Q: The target is an isochorismatase family protein from Lactococcus, possibly one domain of it, and the binder is a nanobody, with each chain numbered sequentially.

Target: MKSLIVIDMQEDYVGSQRNQSKYPYQVDILIDNINQKIATYAPNHVIYVTNKFFWERKQSEKKSVEGLAIVSKHIFEKRKASCFTNQLINLLQELNVNEIELVGVDGNYCVRASALAGKKSGFNILFNETCIGVSKPLKFKKTRNLLANSGIVFTS

Starting binder: QVQLVESGGGLVQAGGSLRLSCAASGYTESIYEYGWFRQAPGKEREGVAAMRVFSGGTLYADSVKGRFTISRDKGKNTVYLQMDSLKPEDTATYYCAALVLKPIDSDTFHWGQGTQVTVSS

Predicted structure:
Amino acid sequence: MKSLIVIDMQEDYVGSQRNQSKYPYQVDILIDNINQKIATYAPNHVIYVTNKFFWERKQSEKKSVEGLAIVSKHIFEKRKASCFTNQLINLLQELNVNEIELVGVDGNYCVRASALAGKKSGFNILFNETCIGVSKPLKFKKTRNLLANSGIVFTS
Amino acid sequence: QVQLVESGGGLVQAGGSLRLSCAASGYTESIYEYGWFRQAPGKEREGVAAMRVFSGGTLYADSVKGRFTISRDKGKNTVYLQMDSLKPEDTATYYCAALVLKPIDSDTFHWGQGTQVTVSS
């Protein structure tokens, strides 16, 4: 089974009120591409992840960005770069998932770490560049090579 | 490996200021997040300040907001904690920490050995 994981598409990173010099994504295009990809999956196979600081309070809620299609209740928090927590792995096993498509931000950081961790955990990982935001394109040239050499499949 | 060395601790009167430094060495390009933590005797270690490397975004504990400032010197691989308007309850051992972005192991903080801050009334 194939699942889509939407990484860190949260208001403070990609929202209209974000610090755009720190988060220079083309957010309208990115959200539209991700929504089109979400529409190709059964809702139960769409998973959302938001990012918090390691010791950030549990009551602090990270909102998914306005305009992002929310089609499932599979919403997880992470406090590290990789999204592959025990809770996420347990869900993927319950859904009999062996292939994962990754979308969201940032291709050099959380999405990169998640791709590598997912591959190490035995999943086939699809890295969808049209649906992944990158704040530092020159750094991403090295990131792309690292991912390709690790057996990550790039898609569009 | 990442190694962290704190400095700048000491004794200061209430209302005073200190600036802590944390020099990072080794595989520092893998650092995703820096943090400052503190631990008073008989208490659990608690988060004080944090900084996301890629964006410079910050987080502060409520007890230190407006008094403490985390900052980073990219060229020196050094993170600072400016502590102003110090109170006796800020007395603790202060630790620098780094969350490392590695292909295989992105789940651990690397800790410094700590530096003592004592605020007298």

A: All structures and binding outcomes here are computed, and none has been checked by experiment.

Q: Binder Leu59, in CDR2, rests against target Phe53, Trp55 and Glu56, and Phe109, in CDR3, against target Phe54. Predicted gain, loss or no change from L59S with F109Y?

A: A large loss, with no reliable pose, so the start remains the running best. Serine probably covers the target's aromatic rings poorly, though either substitution could be responsible.

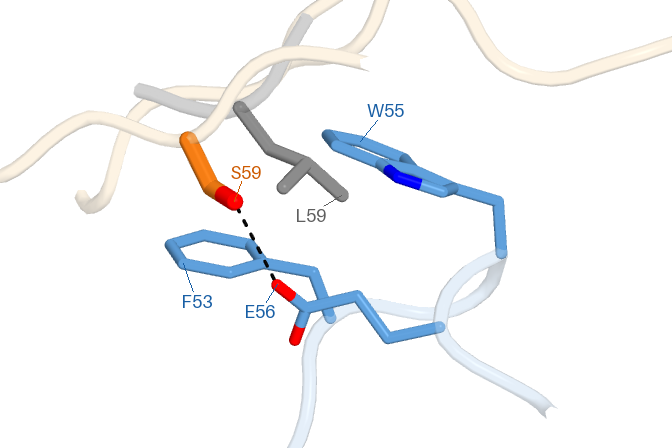
L59S beside target Phe53, Trp55 and Glu56, with the old side chain gray, the new orange and target residues blue. Throughout, dashed lines are the polar contacts of just the one model drawn; the description keeps to bonds found in a majority of the models.

Q: Consider R52T with L101Y. Binder Arg52 hydrogen-bonds to target Tyr13 and touches Phe53; binder Leu101 meets target Tyr109 and Ala113. Does the pair raise, lower or preserve predicted binding?

A: Lowers it sharply, leaving the binder's placement uncertain. Threonine may be too short, or tyrosine too bulky.

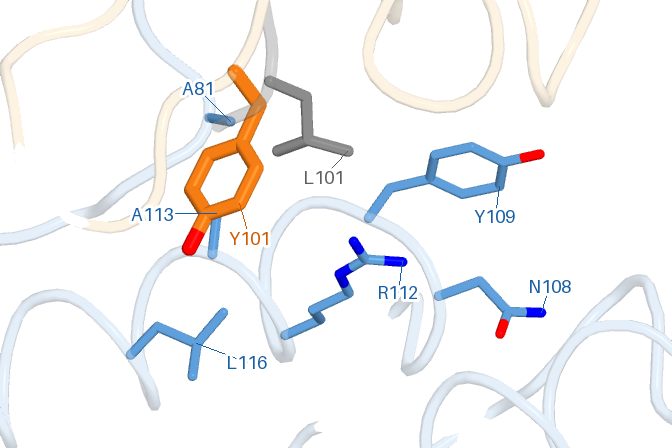
L101Y near target Tyr109, Arg112 and Ala113.

Q: Binder Ser55 touches target Lys22 and hydrogen-bonds to Tyr23, while binder Pro103 lies against target Leu116. How would binding shift with S55G and P103A?

A: It is predicted to strengthen, making this the running best. Gly55 only grazes its neighbors, Ala103 has no steady partner, and Arg52 loses its bond to target Tyr13. However, binder Phe54 gains target Tyr25, perhaps because glycine lets CDR2 settle differently.

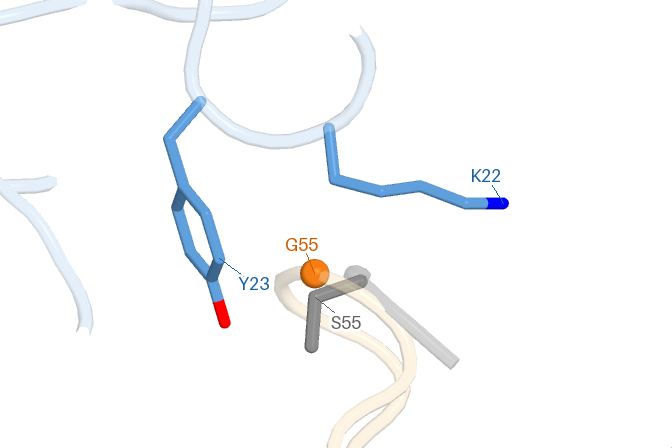
S55G beside target Lys22 and Tyr23.

Q: Binder Glu33, in CDR1, touches target Phe53, and binder Phe54 nestles among target Tyr13, Tyr23, Tyr25, Asp106 and Tyr109. Is predicted binding enhanced by E33I with F54L?

A: No, greatly diminished, and no dependable pose emerges. That tyrosine-lined pocket plausibly favors a flat ring over leucine.

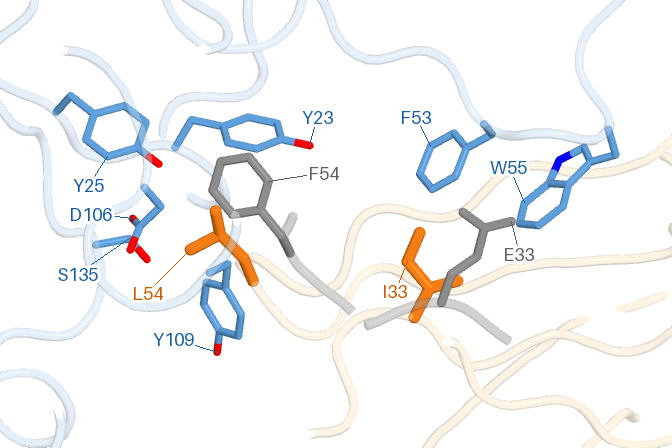
F54L and E33I with target Tyr23, Tyr25, Phe53 and Tyr109.

Q: Does F54L cost us anything when paired with L59F, which replaces the binder leucine lying on target Phe53 and Trp55?

A: Yes, much predicted binding is lost, and the pose is again unresolved. The repeat casts suspicion on losing the binder's Phe54 ring, without isolating it.

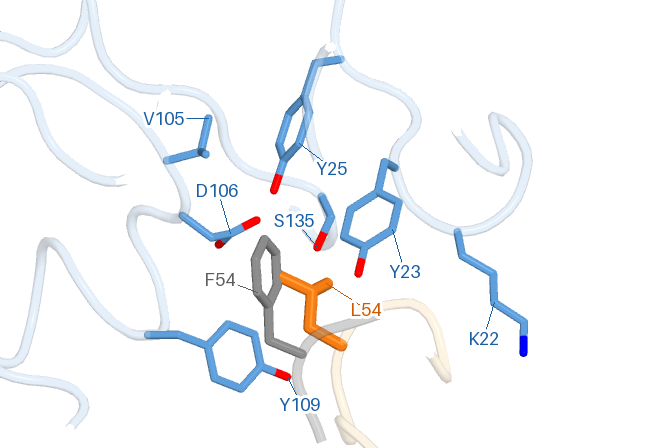
F54L among target Tyr23, Tyr25 and Tyr109.

Q: Binder Gly55 sits lightly by target Lys22 and Tyr23. Changing it along with the same two hydrophobic residues, is predicted binding better after F54V, G55D and L59W, or not?

A: It's far worse, with no trustworthy pose. Valine likely underfills the pocket, while aspartate and tryptophan may crowd their surroundings.

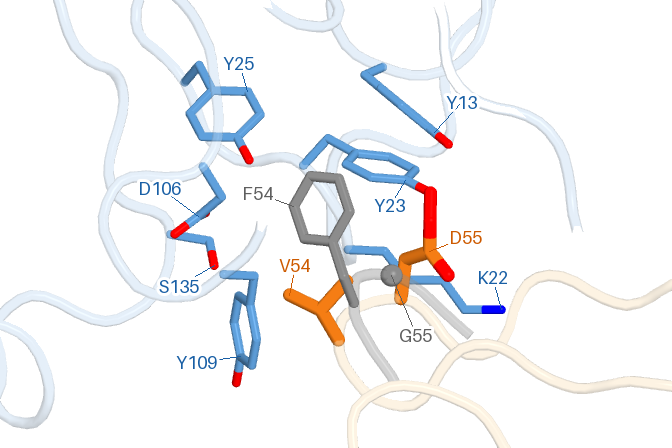
F54V and G55D near target Lys22, Tyr23 and Tyr109.

Q: Binder Tyr32 hydrogen-bonds to target Asn51 and touches Ala81, Tyr109 and Cys110. Binder Arg52 meets target Phe53 and the Lys52 backbone, while binder Val100 has no regular partner. Predicted gain, loss or no change from Y32F, R52Q and V100E?

A: Gain, and all three carry forward. Phe32 contacts target Lys80, Ala81 and Cys110, Gln52 keeps target Phe53, and Glu100 stays free. Binder Glu33 gains a hydrogen bond to the target's Phe54 backbone. The Tyr32 hydroxyl seems dispensable, though no single substitution can take the credit.

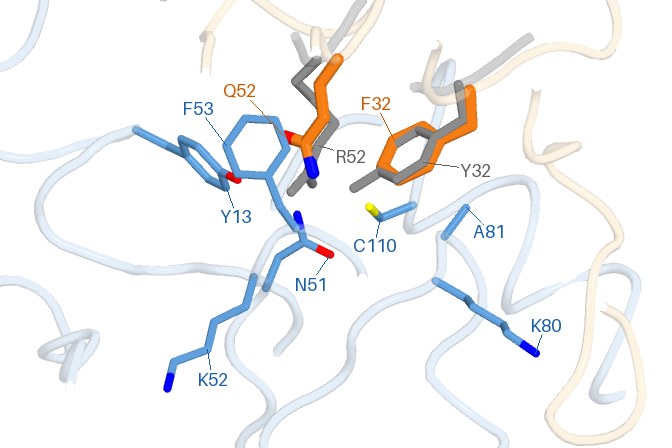
Y32F and R52Q with target Asn51, Phe53, Ala81 and Cys110.

Q: Consider V53F with A103G. Binder Val53 leans on target Tyr109, and binder Ala103 brushes target Lys80 and Ser82. Does this raise, lower or preserve predicted binding?

A: Lowers it greatly. Phe53 only skims target Tyr109 and Lys136, and Gly103 skims Leu116, while binder Ile104 and Asp105 reach target Lys120. The larger ring may fit poorly, and glycine may loosen CDR3.

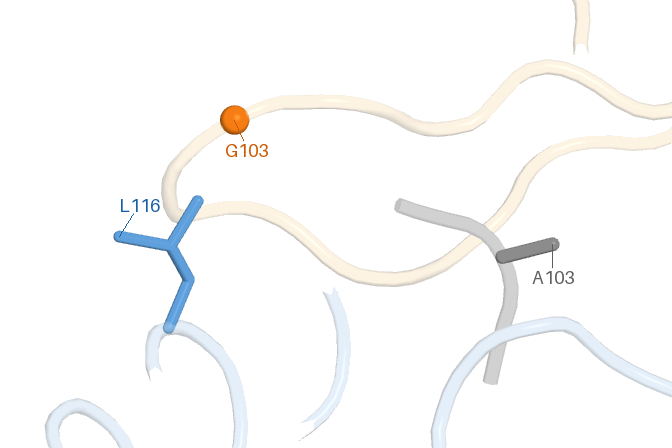
A103G near target Leu116, with the old binder laid onto the new pose.

Q: Binder Leu99 touches target Lys80, and binder Phe109 touches target Phe54. How would binding shift with L99F and F109I?

A: It is expected to weaken. Both new residues contact target Phe54, so position 99 gives up Lys80, which may matter. Binder Asp62 also loses its salt bridge to target Arg57.

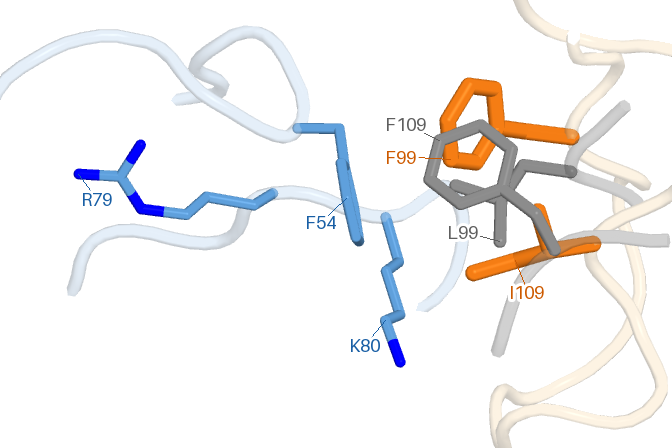
L99F and F109I with target Phe54, Arg79 and Lys80.

Q: Binder Leu99 and Leu101 contact target Lys80 and Tyr109, respectively. Binder Asp105 touches target Thr85 and hydrogen-bonds to Lys80 and the Asn86 backbone. Is predicted binding enhanced by L99R, L101I and D105V?

A: No, much diminished. Arg99 touches target Phe54 and Lys80, and Ile101 touches Ala81 and Tyr109, but Val105 loses the hydrogen bonds. That may unsettle CDR3, as might a positive charge beside target Lys80.

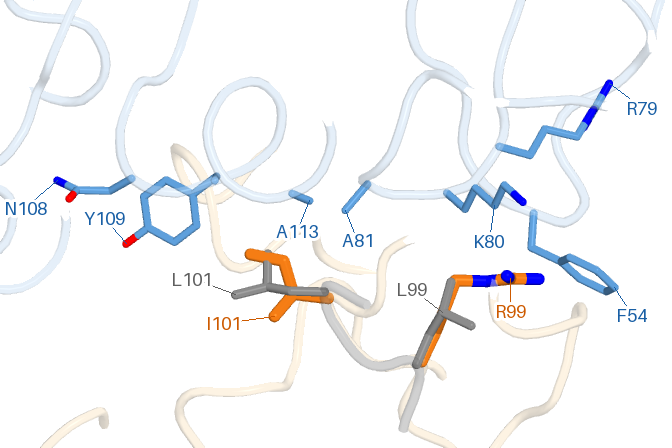
L101I and L99R near target Lys80, Ala81 and Tyr109.

Q: Binder Asp105 and Asp107 both hydrogen-bond through their backbones to target Lys80, and Phe109 meets target Phe54. Do D105Y, D107H and F109Y cost us anything?

A: Yes, predicted binding falls steeply. Tyr105 moves to target Lys120, His107 touches Lys80 and bonds to the Ala81 backbone, and binder Tyr109 keeps target Phe54. The original bonds to Lys80 vanish, suggesting the aspartates help position the loop.

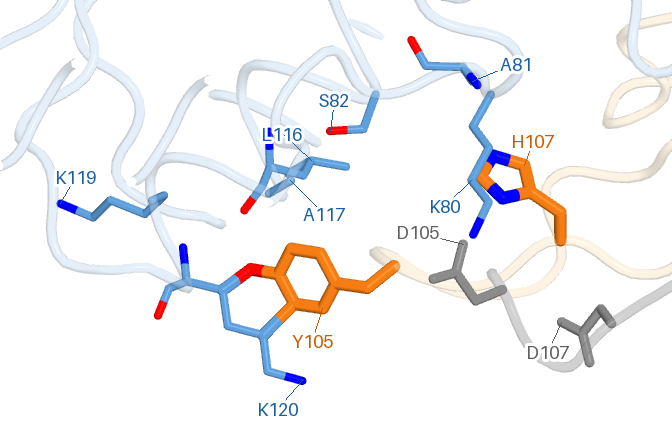
D105Y and D107H near target Lys80, Ala81 and Lys120, with the old binder laid onto the new pose.

Q: Binder Gly57 grazes target Phe53, binder Lys102 has no lasting contact, and binder Ile104 bonds through its backbone to target Lys80. Is predicted binding better after G57R, K102L and I104T, or not?

A: Better, yes, giving a new running best. Binder Arg57 lies along target Tyr13, Tyr23 and Phe53 and forms a salt bridge with Asp12, despite the like charge of Lys62 nearby. Leu102 covers target Ala113 and Leu116, and Thr104 keeps the backbone bond. Binder Phe54 adds a backbone bond to target Tyr23, and Leu101 adds target Ala81 and Arg112. Filling two underused positions probably helps.

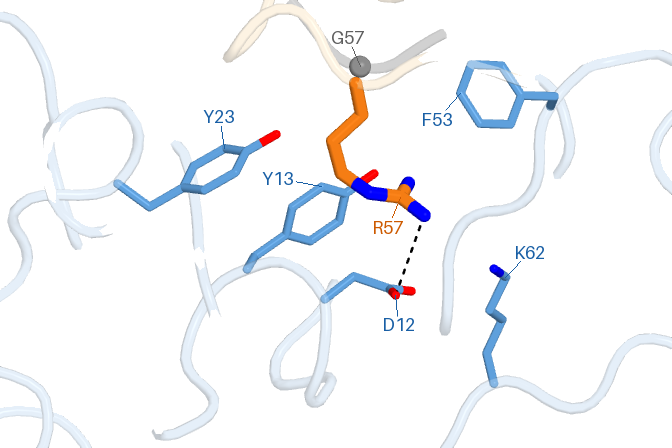
G57R among target Asp12, Tyr13, Tyr23, Phe53 and Lys62.

Q: Binder Arg57 pairs with target Asp12, Ala103 brushes target Lys80, and Asp105 bonds to target Lys80 and Asn86. Predicted gain, loss or no change from R57I, A103K and D105Q?

A: Loss. Ile57 keeps the same neighbors but cannot form the salt bridge, Lys103 finds no partner, and Gln105 drops the hydrogen bonds. The missing polar interactions are the likely cause.

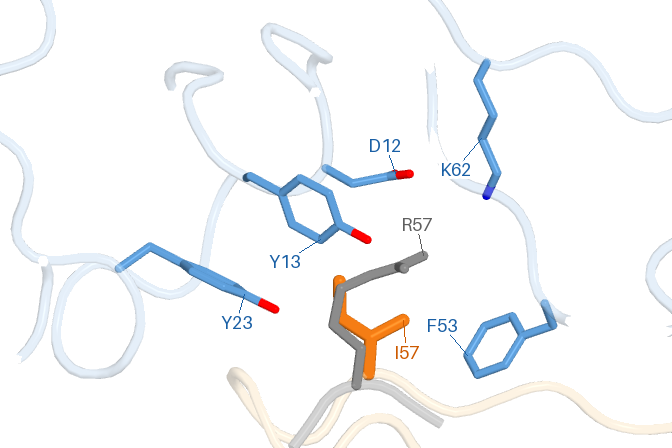
R57I among target Asp12, Tyr13, Tyr23 and Phe53.

Q: Consider Q52R, D107E and F109V. Binder Gln52 now bonds to target Tyr13 and touches Phe53, Asp107 bonds to target Lys80, and Phe109 meets target Phe54. Do they raise, lower or preserve predicted binding?

A: They lower it. Arg52 adds bonds to target Asn51 and the Lys52 backbone, and Val109 keeps target Phe54, but Glu107 disengages. Binder Phe54 also loses target Tyr13, Tyr25 and its bond to Tyr23, which may outweigh the additions.

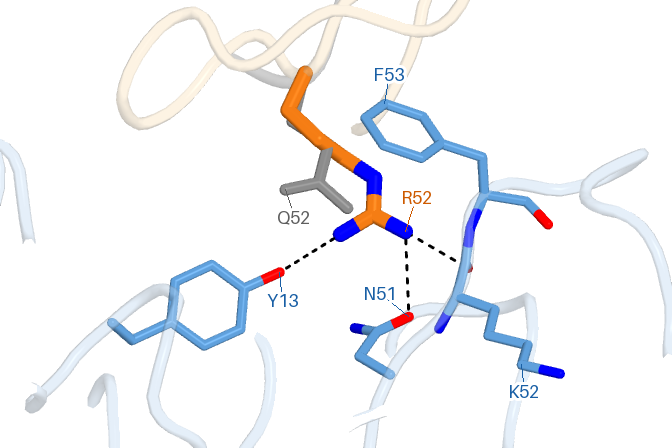
Q52R with target Tyr13, Asn51, Lys52 and Phe53.

Q: Binder Ala50 and Leu59 both lie on target Phe53 and Trp55, while Leu101 meets target Ala81, Tyr109, Arg112 and Ala113. How would binding shift with A50V, L59Q and L101K?

A: It is predicted to weaken greatly, and the pose shifts. Val50 and Gln59 keep both rings, with Gln59 bonding to target Trp55 and Glu56. But Lys101 trades its site for target Lys80, and binder Phe32 leaves Ala81 and Cys110. Lysine probably suits that largely nonpolar site poorly, especially beside Arg112.

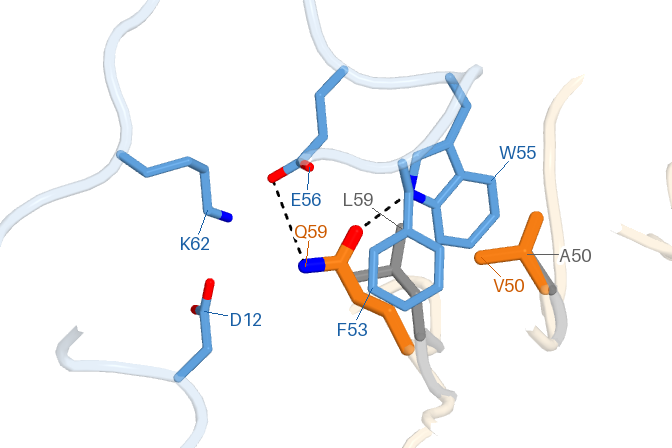
L59Q and A50V near target Phe53, Trp55 and Glu56, with the old binder laid onto the new pose.

Q: Binder Phe32 contacts target Ala81 and Cys110, while binder Val53 skims target Tyr109 and Gly55 skims Lys22 and Tyr23. Is predicted binding enhanced by F32M, V53I and G55K?

A: No, heavily diminished, with no credible pose. Losing the ring at 32 or enlarging 55 could each contribute.

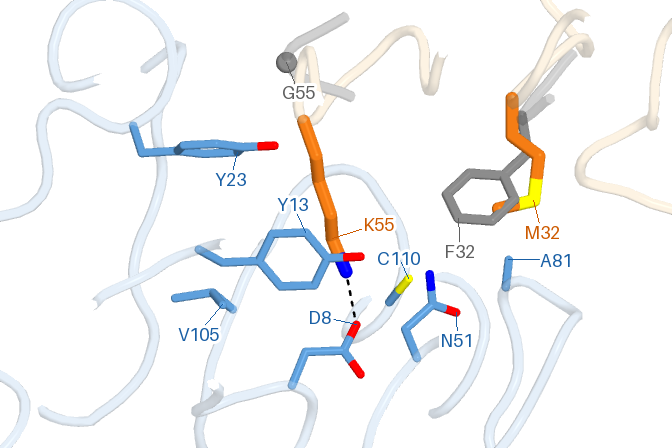
G55K and F32M with target Tyr23, Ala81 and Cys110.

Q: Binder Ser106 lightly touches target Lys80. Revisiting Phe32 and Gly55 too, do F32L, G55Y and S106T cost us anything?

A: Yes, a great deal of predicted binding, and the placement is again uncertain. The same suspects recur, but without contacts they cannot be separated.

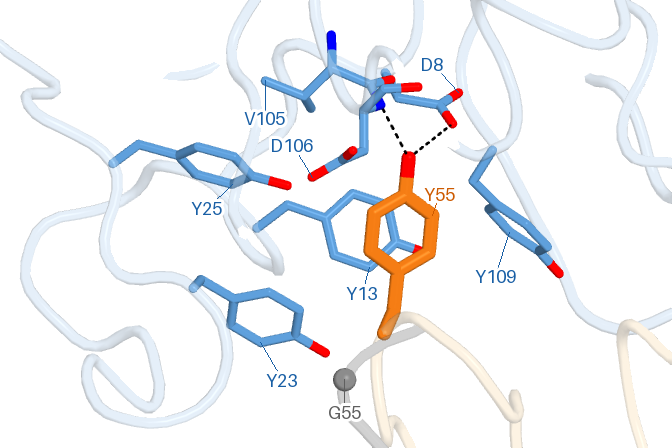
G55Y near target Tyr13, Tyr23 and Tyr25.

Q: Binder Gly55 borders target Lys22 and Tyr23, Leu102 covers target Ala113 and Leu116, and Asp105 bonds to target Lys80 and Asn86. Is predicted binding better after G55Q, L102V and D105S, or not?

A: It's far worse. Gln55 bonds to target Ser135 and the Lys22 backbone, yet binder Phe54 loses target Tyr25 and its bond to Tyr23. Val102 and Ser105 both disengage. Glutamine may displace CDR2 while the shorter side chains loosen CDR3's hold.

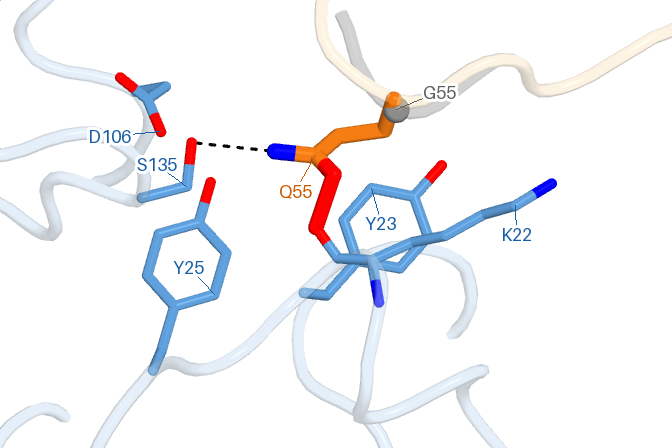
G55Q with target Lys22, Tyr23 and Ser135.

Q: Which design is best overall?

A: The one carrying Y32F, R52Q, S55G, G57R, V100E, K102L, P103A and I104T. It is predicted to bind far better than the start, with a confidently modelled interface.

Final binder: QVQLVESGGGLVQAGGSLRLSCAASGYTESIFEYGWFRQAPGKEREGVAAMQVFGGRTLYADSVKGRFTISRDKGKNTVYLQMDSLKPEDTATYYCAALELLATDSDTFHWGQGTQVTVSS

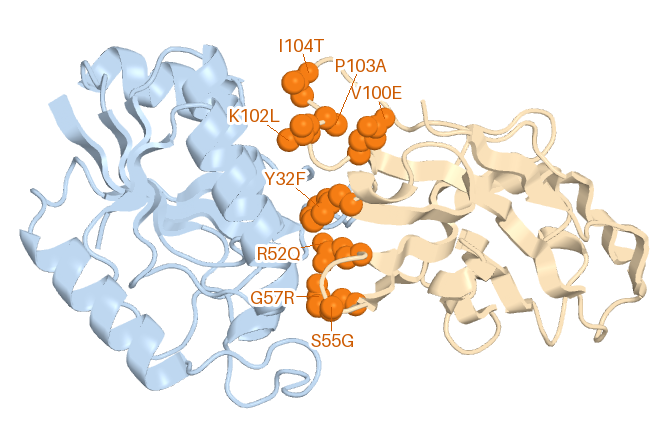
The final complex, with the target pale blue, the binder pale orange and side chains that differ from the start as orange spheres.

Q: What does this target want from a binder?

A: Substitutions came in groups, so each preference is an inference. In CDR2, the predictions favor phenylalanine at 54 among the target's tyrosines, glycine at 55, glutamine at 52, and arginine at 57 to pair with target Asp12. Binder Ala50 and Leu59 cover target Phe53 and Trp55, while an aromatic ring at 32 meets target Ala81 and Cys110.

In CDR3, they favor leucines at 101 and 102 against the target helix bearing Ala113 and Leu116, and phenylalanine at 109 against target Phe54. Leu99, Thr104, Asp105 and Asp107 hold target Lys80.

They disfavor losing the ring at binder 32 or 54, enlarging 55, and replacing Leu59, Leu101 or Asp105. New hydrogen bonds do not appear to compensate when the nonpolar contacts around them come apart.